Q: The target is a PRC-barrel domain-containing protein from Candidatus Thermoplasmatota: MGDKSDEMMAGIKKKDPLSLLSRFVADKEGNRIGESISIYKDLLIIKKDGDYYAIPLKHVDELKGEEIHLKGIVQWKKAKELAEEWKKNV

The starting design is a 68-residue minibinder: SVAAELRRRFRGNPRGSEAHVLSLYREVERALARSPGPDSPEYEELRRLMRALRERLERIQRRRAAAQ

Computed backbone of the complex, before any changes:
């Protein structure tokens, strides 16, 4: 997992990726865009608008209560393609 | 339903190990991947079960930390 010595890393628990499950996922502006349902390799799997998307964990900024906040702009087409690998292996 | 069966297995082993909880989580994950989406009552049952599994894992971890 990432850096563990900084208070800012409190949003991502480096030792337990399961803590990221069943949370709302919010974009950089705080808008809820979906819900986390799985961690696969270094990917956070999100259910959004009836589809599945995969976001690299390095793009997660913090876990704040029931919300996972992302650092930047999601490339949704690529994220959907990445999630197909998870679907094949789940 | 698959969700009801998985929930019964979860409730039937309230003192289950972390490994047992993770095994159920994988089954819930698989069921969610096959679900038709948010309009399905089964999807909502699976989401609630996933949250319950997360909460139990957090309790197991908290107890382990307190025992140290």
């Amino acid at each position: 997992m990432g850096d563990k010595s900084d208070e800012m890393m409190a949003g991502i628990k480096k030792k337990d990726p399961l803590s990221l499950l069943s949370r709302f996922v919010a974009d950089k502006e705080g808008n809820r865009i979906g819900e986390s349902i799985s961690i696969y390799k270094d990917l956070l799997i999100i259910k959004k608008d009836g589809d599945y998307y995969a976001i690299p964990l390095k793009h997660v900024d913090e876990l704040k209560g029931e919300e996972i906040h992302l650092k930047g702009i999601v490339q949704w087409k690529k994220a959907k393609e990445l999630a197909e690998e998870w679907k094949k292996n789940v | 339903s698959v969700a009801a069966e998985l929930r019964r297995r979860f409730r039937g082993n309230p003192r289950g190990s972390e490994a047992h909880v993770l095994s159920l989580y994988r089954e819930v994950e698989r069921a969610l991947a096959r679900s038709p989406g948010p309009d399905s009552p089964e999807y909502e049952e699976l989401r609630r079960l996933m949250r319950a599994l997360r909460e139990r894992l957090e309790r197991i971890q908290r107890r382990r930390a307190a025992a140290q």

Where does it sit?

A: Its second and third helices lie against the target's nonpolar Leu18, Leu21, Ile37, Trp86 and Val90, and its charged Asp16, Arg23, Glu35 and Glu66. All structures and outcomes here are computed, not measured. Each round mutates the parent, meaning the best binder so far.

Q: Does V21I+D39G+E55I do anything to binding?

A: Not really; it is predicted to be neutral, so the parent stays. None of these positions holds a steady contact with the target before or after, and the contacts gained elsewhere bring no clear benefit.

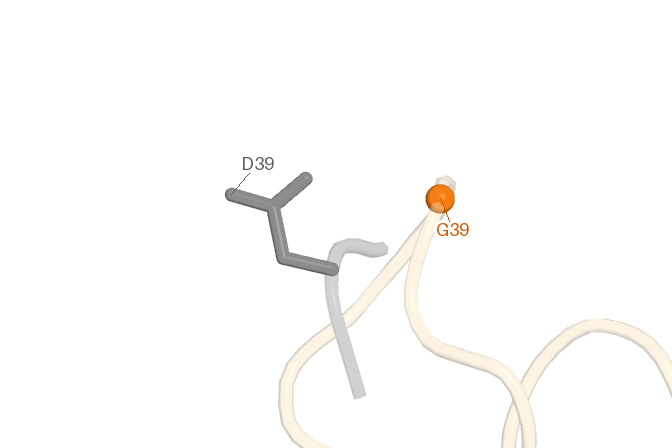
D39G, with the old side chain gray and the new orange; target residues, blue in close-ups, are too distant to appear. Throughout, dashed lines are the polar contacts of just the one model drawn; a bond that most other predictions lack is treated as absent in the text.

Q: Does E29F+L32A+M50F favour binding or disfavour it?

A: It disfavours it in the prediction and is dropped. In the parent, Glu29 hydrogen-bonds to target Ser38 and Trp86, while binder Leu32 and Met50 rest against target Ile37. The variant cannot be placed reliably. The two rings may crowd the interface, but no single mutation can be blamed.

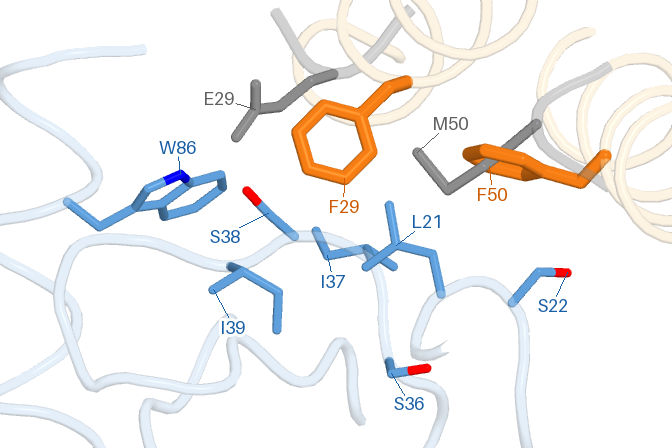
E29F and M50F, with target residues including Ser22, Ile37, Ser38 and Trp86.

Q: Is R34H an upgrade or a downgrade?

A: A sideways move in predicted binding, and it is not kept. Binder Arg34 has no stable partner, and histidine only grazes target Val90.

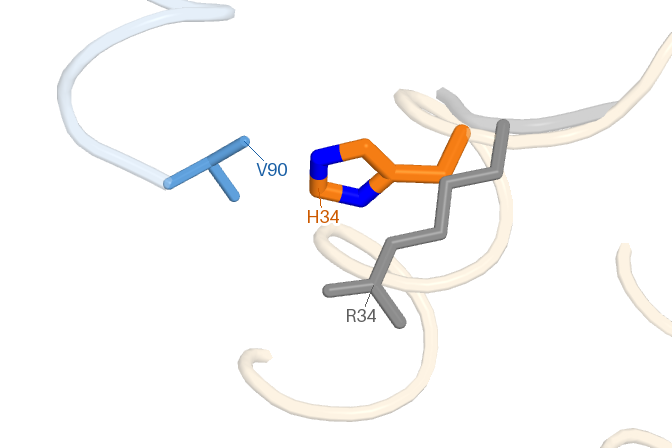
R34H beside target Val90.

Q: What does E58D do to affinity?

A: It leaves computed affinity about the same, so the parent stands. Binder Glu58 forms a salt bridge with target Arg23 that the shorter aspartate loses, suggesting that this bridge adds little.

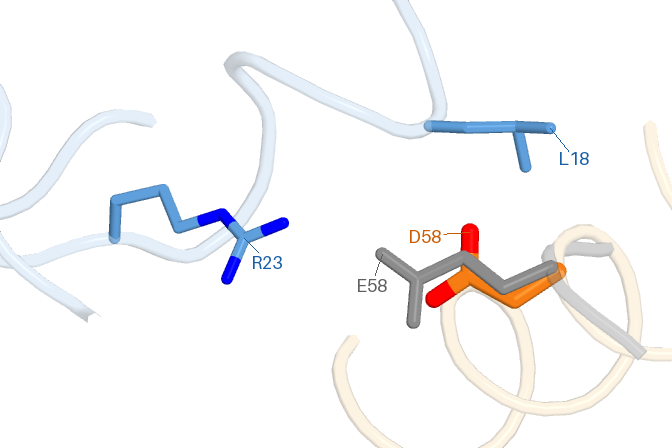
E58D with target Leu18 and Arg23.

Q: Does A33V bind less or more avidly than the parent?

A: More avidly, by prediction, and it becomes the parent. Binder Ala33 touches only target Trp86, whereas valine also reaches target Tyr52 and Val90. Its two extra methyl groups probably fill this nonpolar patch better.

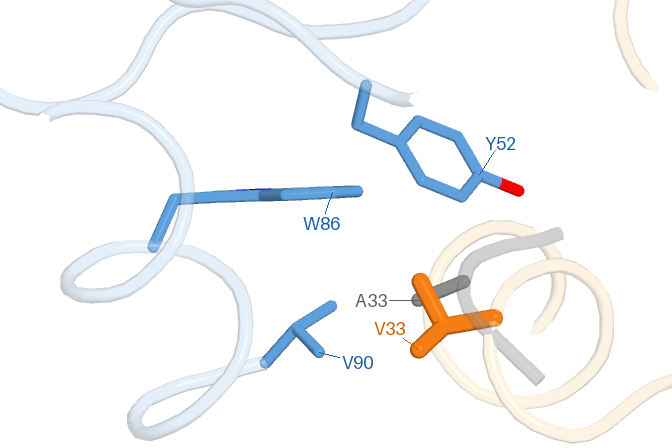
A33V with target Tyr52, Trp86 and Val90.

Q: Does E29M change binding at all?

A: Yes, it greatly strengthens predicted binding and is carried forward. Binder Glu29 hydrogen-bonds to target Ser38; methionine instead lies against target Ile37, Trp86 and Val90. A flexible, uncharged chain likely suits these greasy surroundings better than a carboxylate, which is costly to take out of water.

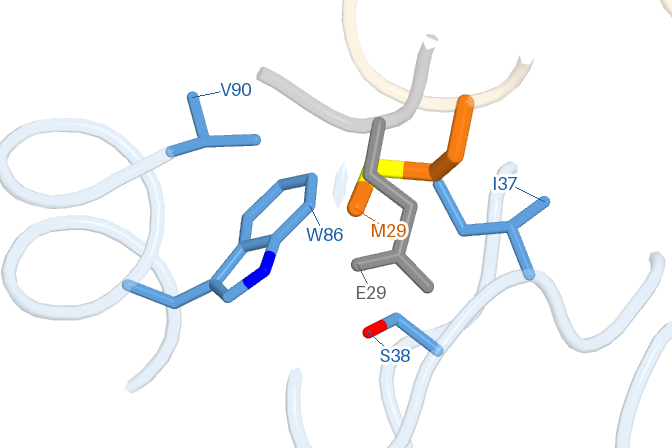
E29M with target Ile37, Ser38, Trp86 and Val90.

Q: Is V33A+D39G favourable or unfavourable?

A: Strongly unfavourable for modelled binding, so it is discarded. It trims the valine that meets target Tyr52, Trp86 and Val90, and puts a flexible glycine at a loop position with no steady contact. No dependable arrangement emerges. Lost packing is plausible, but the starting design tolerates alanine, so the glycine may contribute.

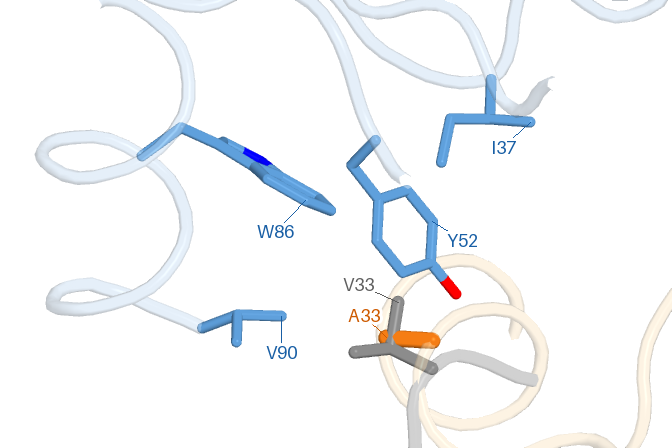
V33A with target Ile37, Tyr52, Trp86 and Val90.

Q: Is E58R a step up or down?

A: A large step down in predicted binding, and the parent stays. The variant's placement is uncertain, but the mutation replaces the acidic partner of target Arg23 with another positive charge. Since losing that bridge through E58D is harmless, repulsion or arginine's bulk is the likelier cause.

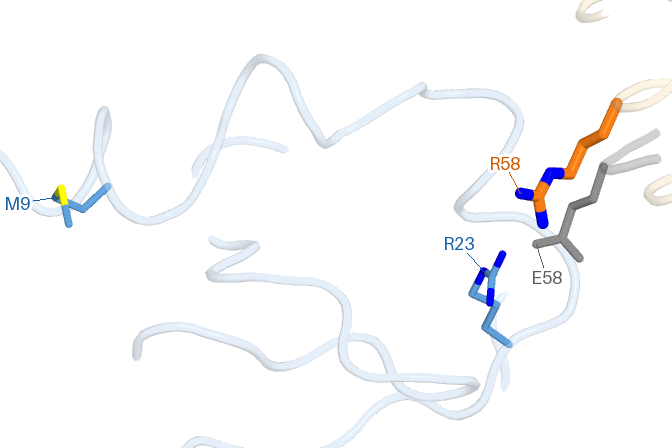
E58R with target Met9 and Arg23.

Q: How does R26E+E45L affect affinity?

A: It raises predicted affinity, and both mutations are kept. Neither position makes lasting contact before or after, and binder Tyr43 loses a hydrogen bond to target Lys47. The contacts do not explain this gain.

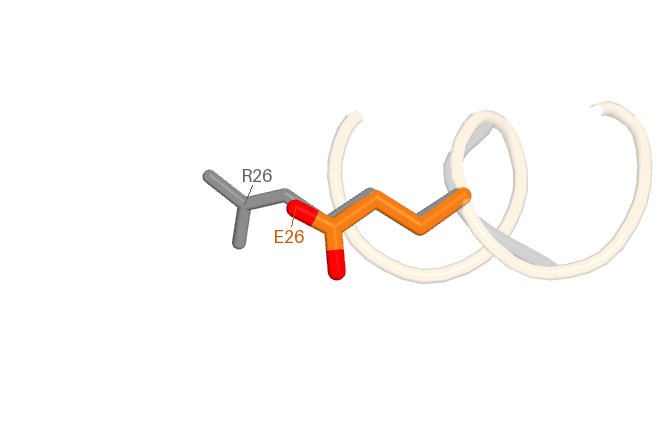
R26E, with no target residue near enough to draw.

Q: Does L32A+R34H+Q61R bind less or more tightly?

A: More tightly, as modelled, making it the new parent. Binder Gln61 only brushes target Asp16 and Leu18, but arginine forms a salt bridge with that aspartate. Binder Ala32 gives up leucine's packing against target Lys47 and just reaches target Tyr52, while position 34 still skims target Val90. The bridge is a plausible reason, though no round isolates it.

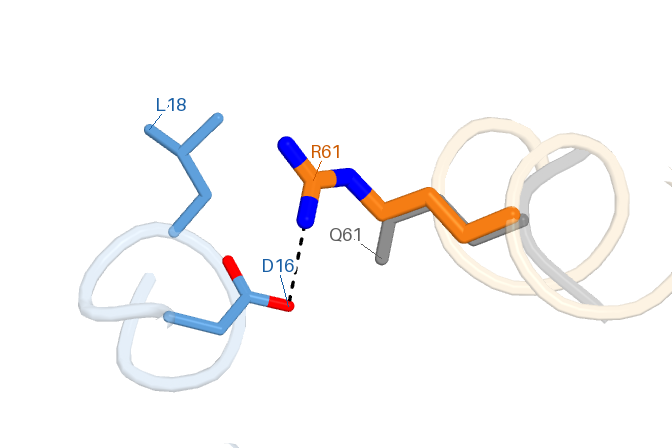
Q61R with target Asp16 and Leu18.

Q: Does V33M do anything to binding?

A: Yes, it weakens predicted binding, so valine stays. Methionine meets the same target residues, Tyr52, Trp86 and Val90, but binder Met29 trades target Val90 for Trp86, and binder Met50 loses target Ile37. The longer chain may disturb the surrounding fit.

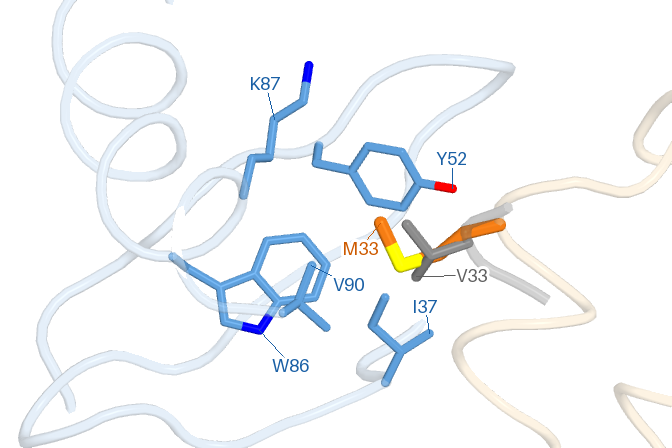
V33M with target residues including Tyr52, Trp86 and Val90.

Q: Does H34Y+R51E help binding or hinder it?

A: It is predicted to hinder it and is set aside. Binder Tyr34 turns a glancing contact with target Val90 into packing and a hydrogen bond to its backbone. However, binder Glu51 loses arginine's salt bridge to target Glu66, and binder Arg47 loses its bridge to target Glu35. Reversing a charge beside these acids probably outweighs the added contact.

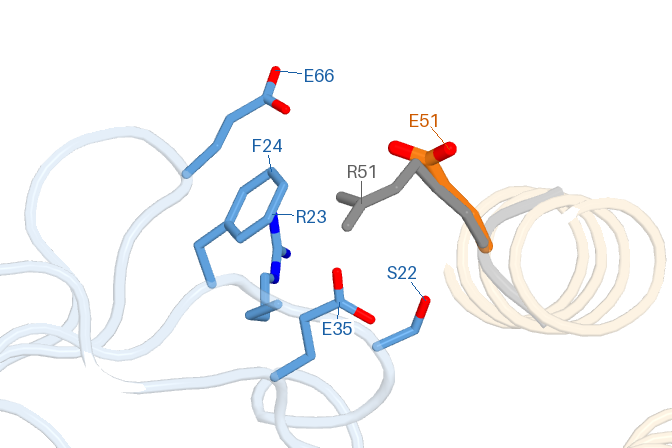
R51E with target residues including Ser22, Glu35 and Glu66.

Q: Is Y25S+V33D+R51Y an upgrade or a downgrade?

A: A major predicted downgrade, and it is not adopted. In the parent, Tyr25 lies against target Leu21 and Ile37 and hydrogen-bonds to the latter's backbone. The variant removes that ring, puts a charge where valine meets the nonpolar patch, and removes the arginine paired with target Glu66. It has no trustworthy bound structure, and any of the three could be responsible.

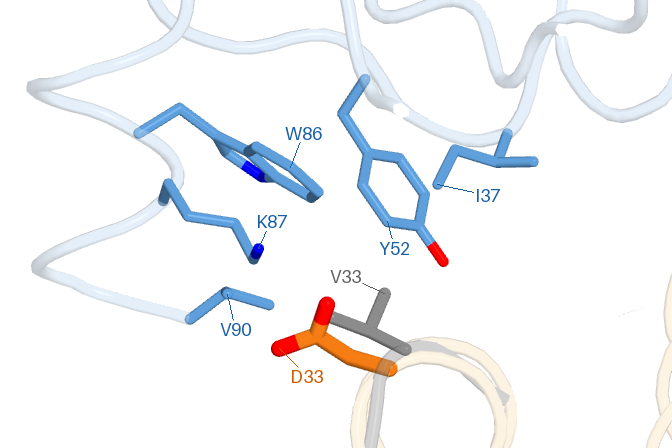
V33D laid onto the parent's pose, with target residues including Tyr52, Trp86 and Val90.

Q: What does M50H do to affinity?

A: It sharply reduces expected affinity, so methionine remains. Binder Met50 nestles against target Ile37, and the variant cannot be positioned with confidence. A rigid, polar ring is presumably a poor match for that hydrocarbon side chain.

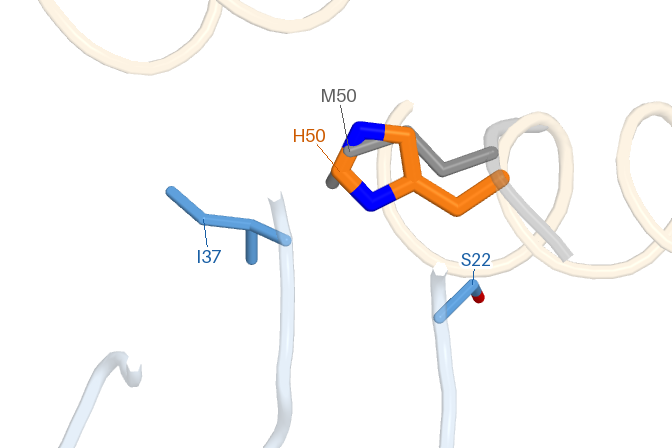
M50H laid onto the parent's pose, with target Ser22 and Ile37.

Q: Does E18F+R47V+R51A bind less or more avidly?

A: Far less avidly, by prediction, and it is dropped. Binder Phe18 packs against target Leu18, which glutamate hardly reaches, but the salt bridges from binder Arg47 and Arg51 to target Glu35 and Glu66 disappear. Binder Leu22 and Met50 also lose packing. The arginines seem valuable, though neither is tested alone.

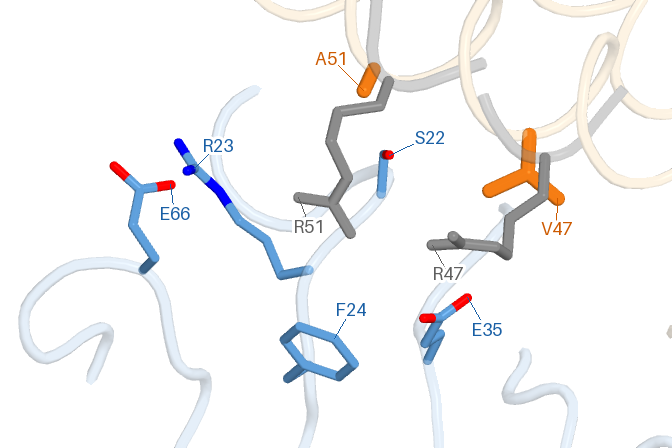
R51A and R47V, with target residues including Ser22, Glu35 and Glu66.

Q: Does L22M+R54K have any effect on binding?

A: Yes, it weakens computed binding, and the parent stands. Binder position 22 shifts from target Leu18 to Leu21. Binder Lys54 still hydrogen-bonds to the target's backbone but lacks arginine's salt bridge to target Glu66, perhaps because of its shorter reach. Either change could account for the loss.

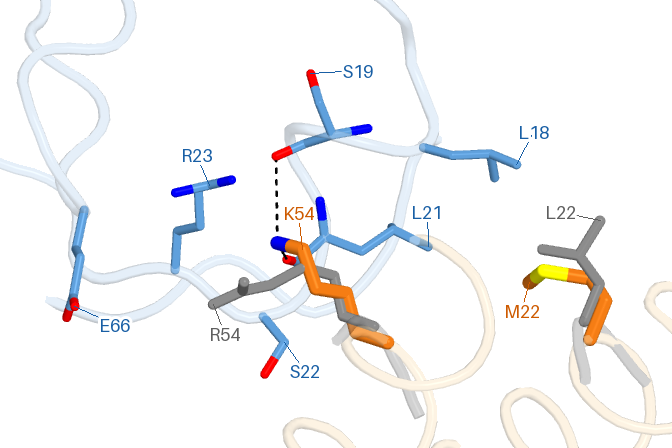
R54K and L22M, with target residues including Leu18, Leu21 and Glu66.

Q: Does E18A+M29E favour binding or disfavour it?

A: It strongly disfavours predicted binding and is rejected. Binder position 18 loses only a faint contact with target Leu18. Glutamate at binder position 29 hydrogen-bonds to target Ser38 and Trp86 but gives up methionine's contact with target Ile37. Given the large gain from E29M alone, its reversal is the likely cause.

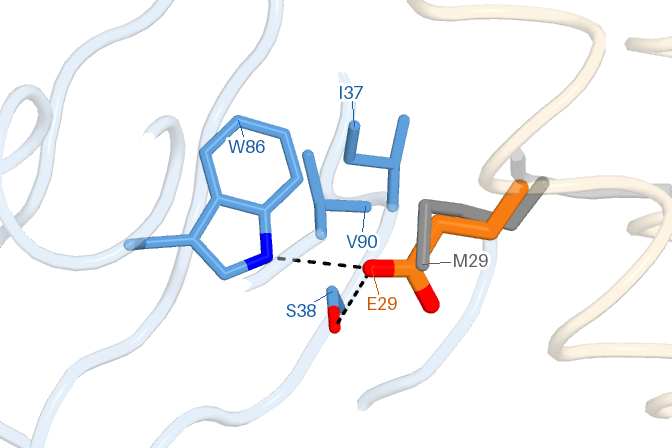
M29E with target Ile37, Ser38, Trp86 and Val90.

Q: Which design is best overall?

A: The one carrying R26E+E29M+L32A+A33V+R34H+E45L+Q61R, which has a confidently modelled interface and is predicted to bind far better than the start: SVAAELRRRFRGNPRGSEAHVLSLYEEVMRAAVHSPGPDSPEYELLRRLMRALRERLERIRRRRAAAQ

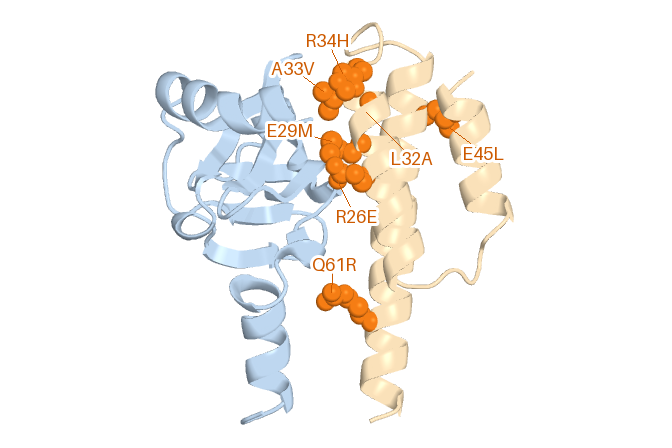
The final complex, with the target pale blue, the binder pale orange and side chains that differ from the start as orange spheres.

Q: What does this target want from a binder?

A: The predictions favour well-fitted nonpolar side chains against target Ile37, Tyr52, Trp86 and Val90. Single mutations support binder Met29, Val33 and Met50, while binder Leu22, Tyr25 and Leu57 extend the packing to target Leu18 and Leu21.

They also favour arginines facing the target's acids: binder Arg47 at target Glu35, binder Arg51 and Arg54 at target Glu66, and binder Arg61 at target Asp16, though that evidence comes from combined mutations. On the binder, they argue against glutamate at 29, anything as small as alanine or as long as methionine at 33, histidine at 50, and arginine at 58, opposite target Arg23.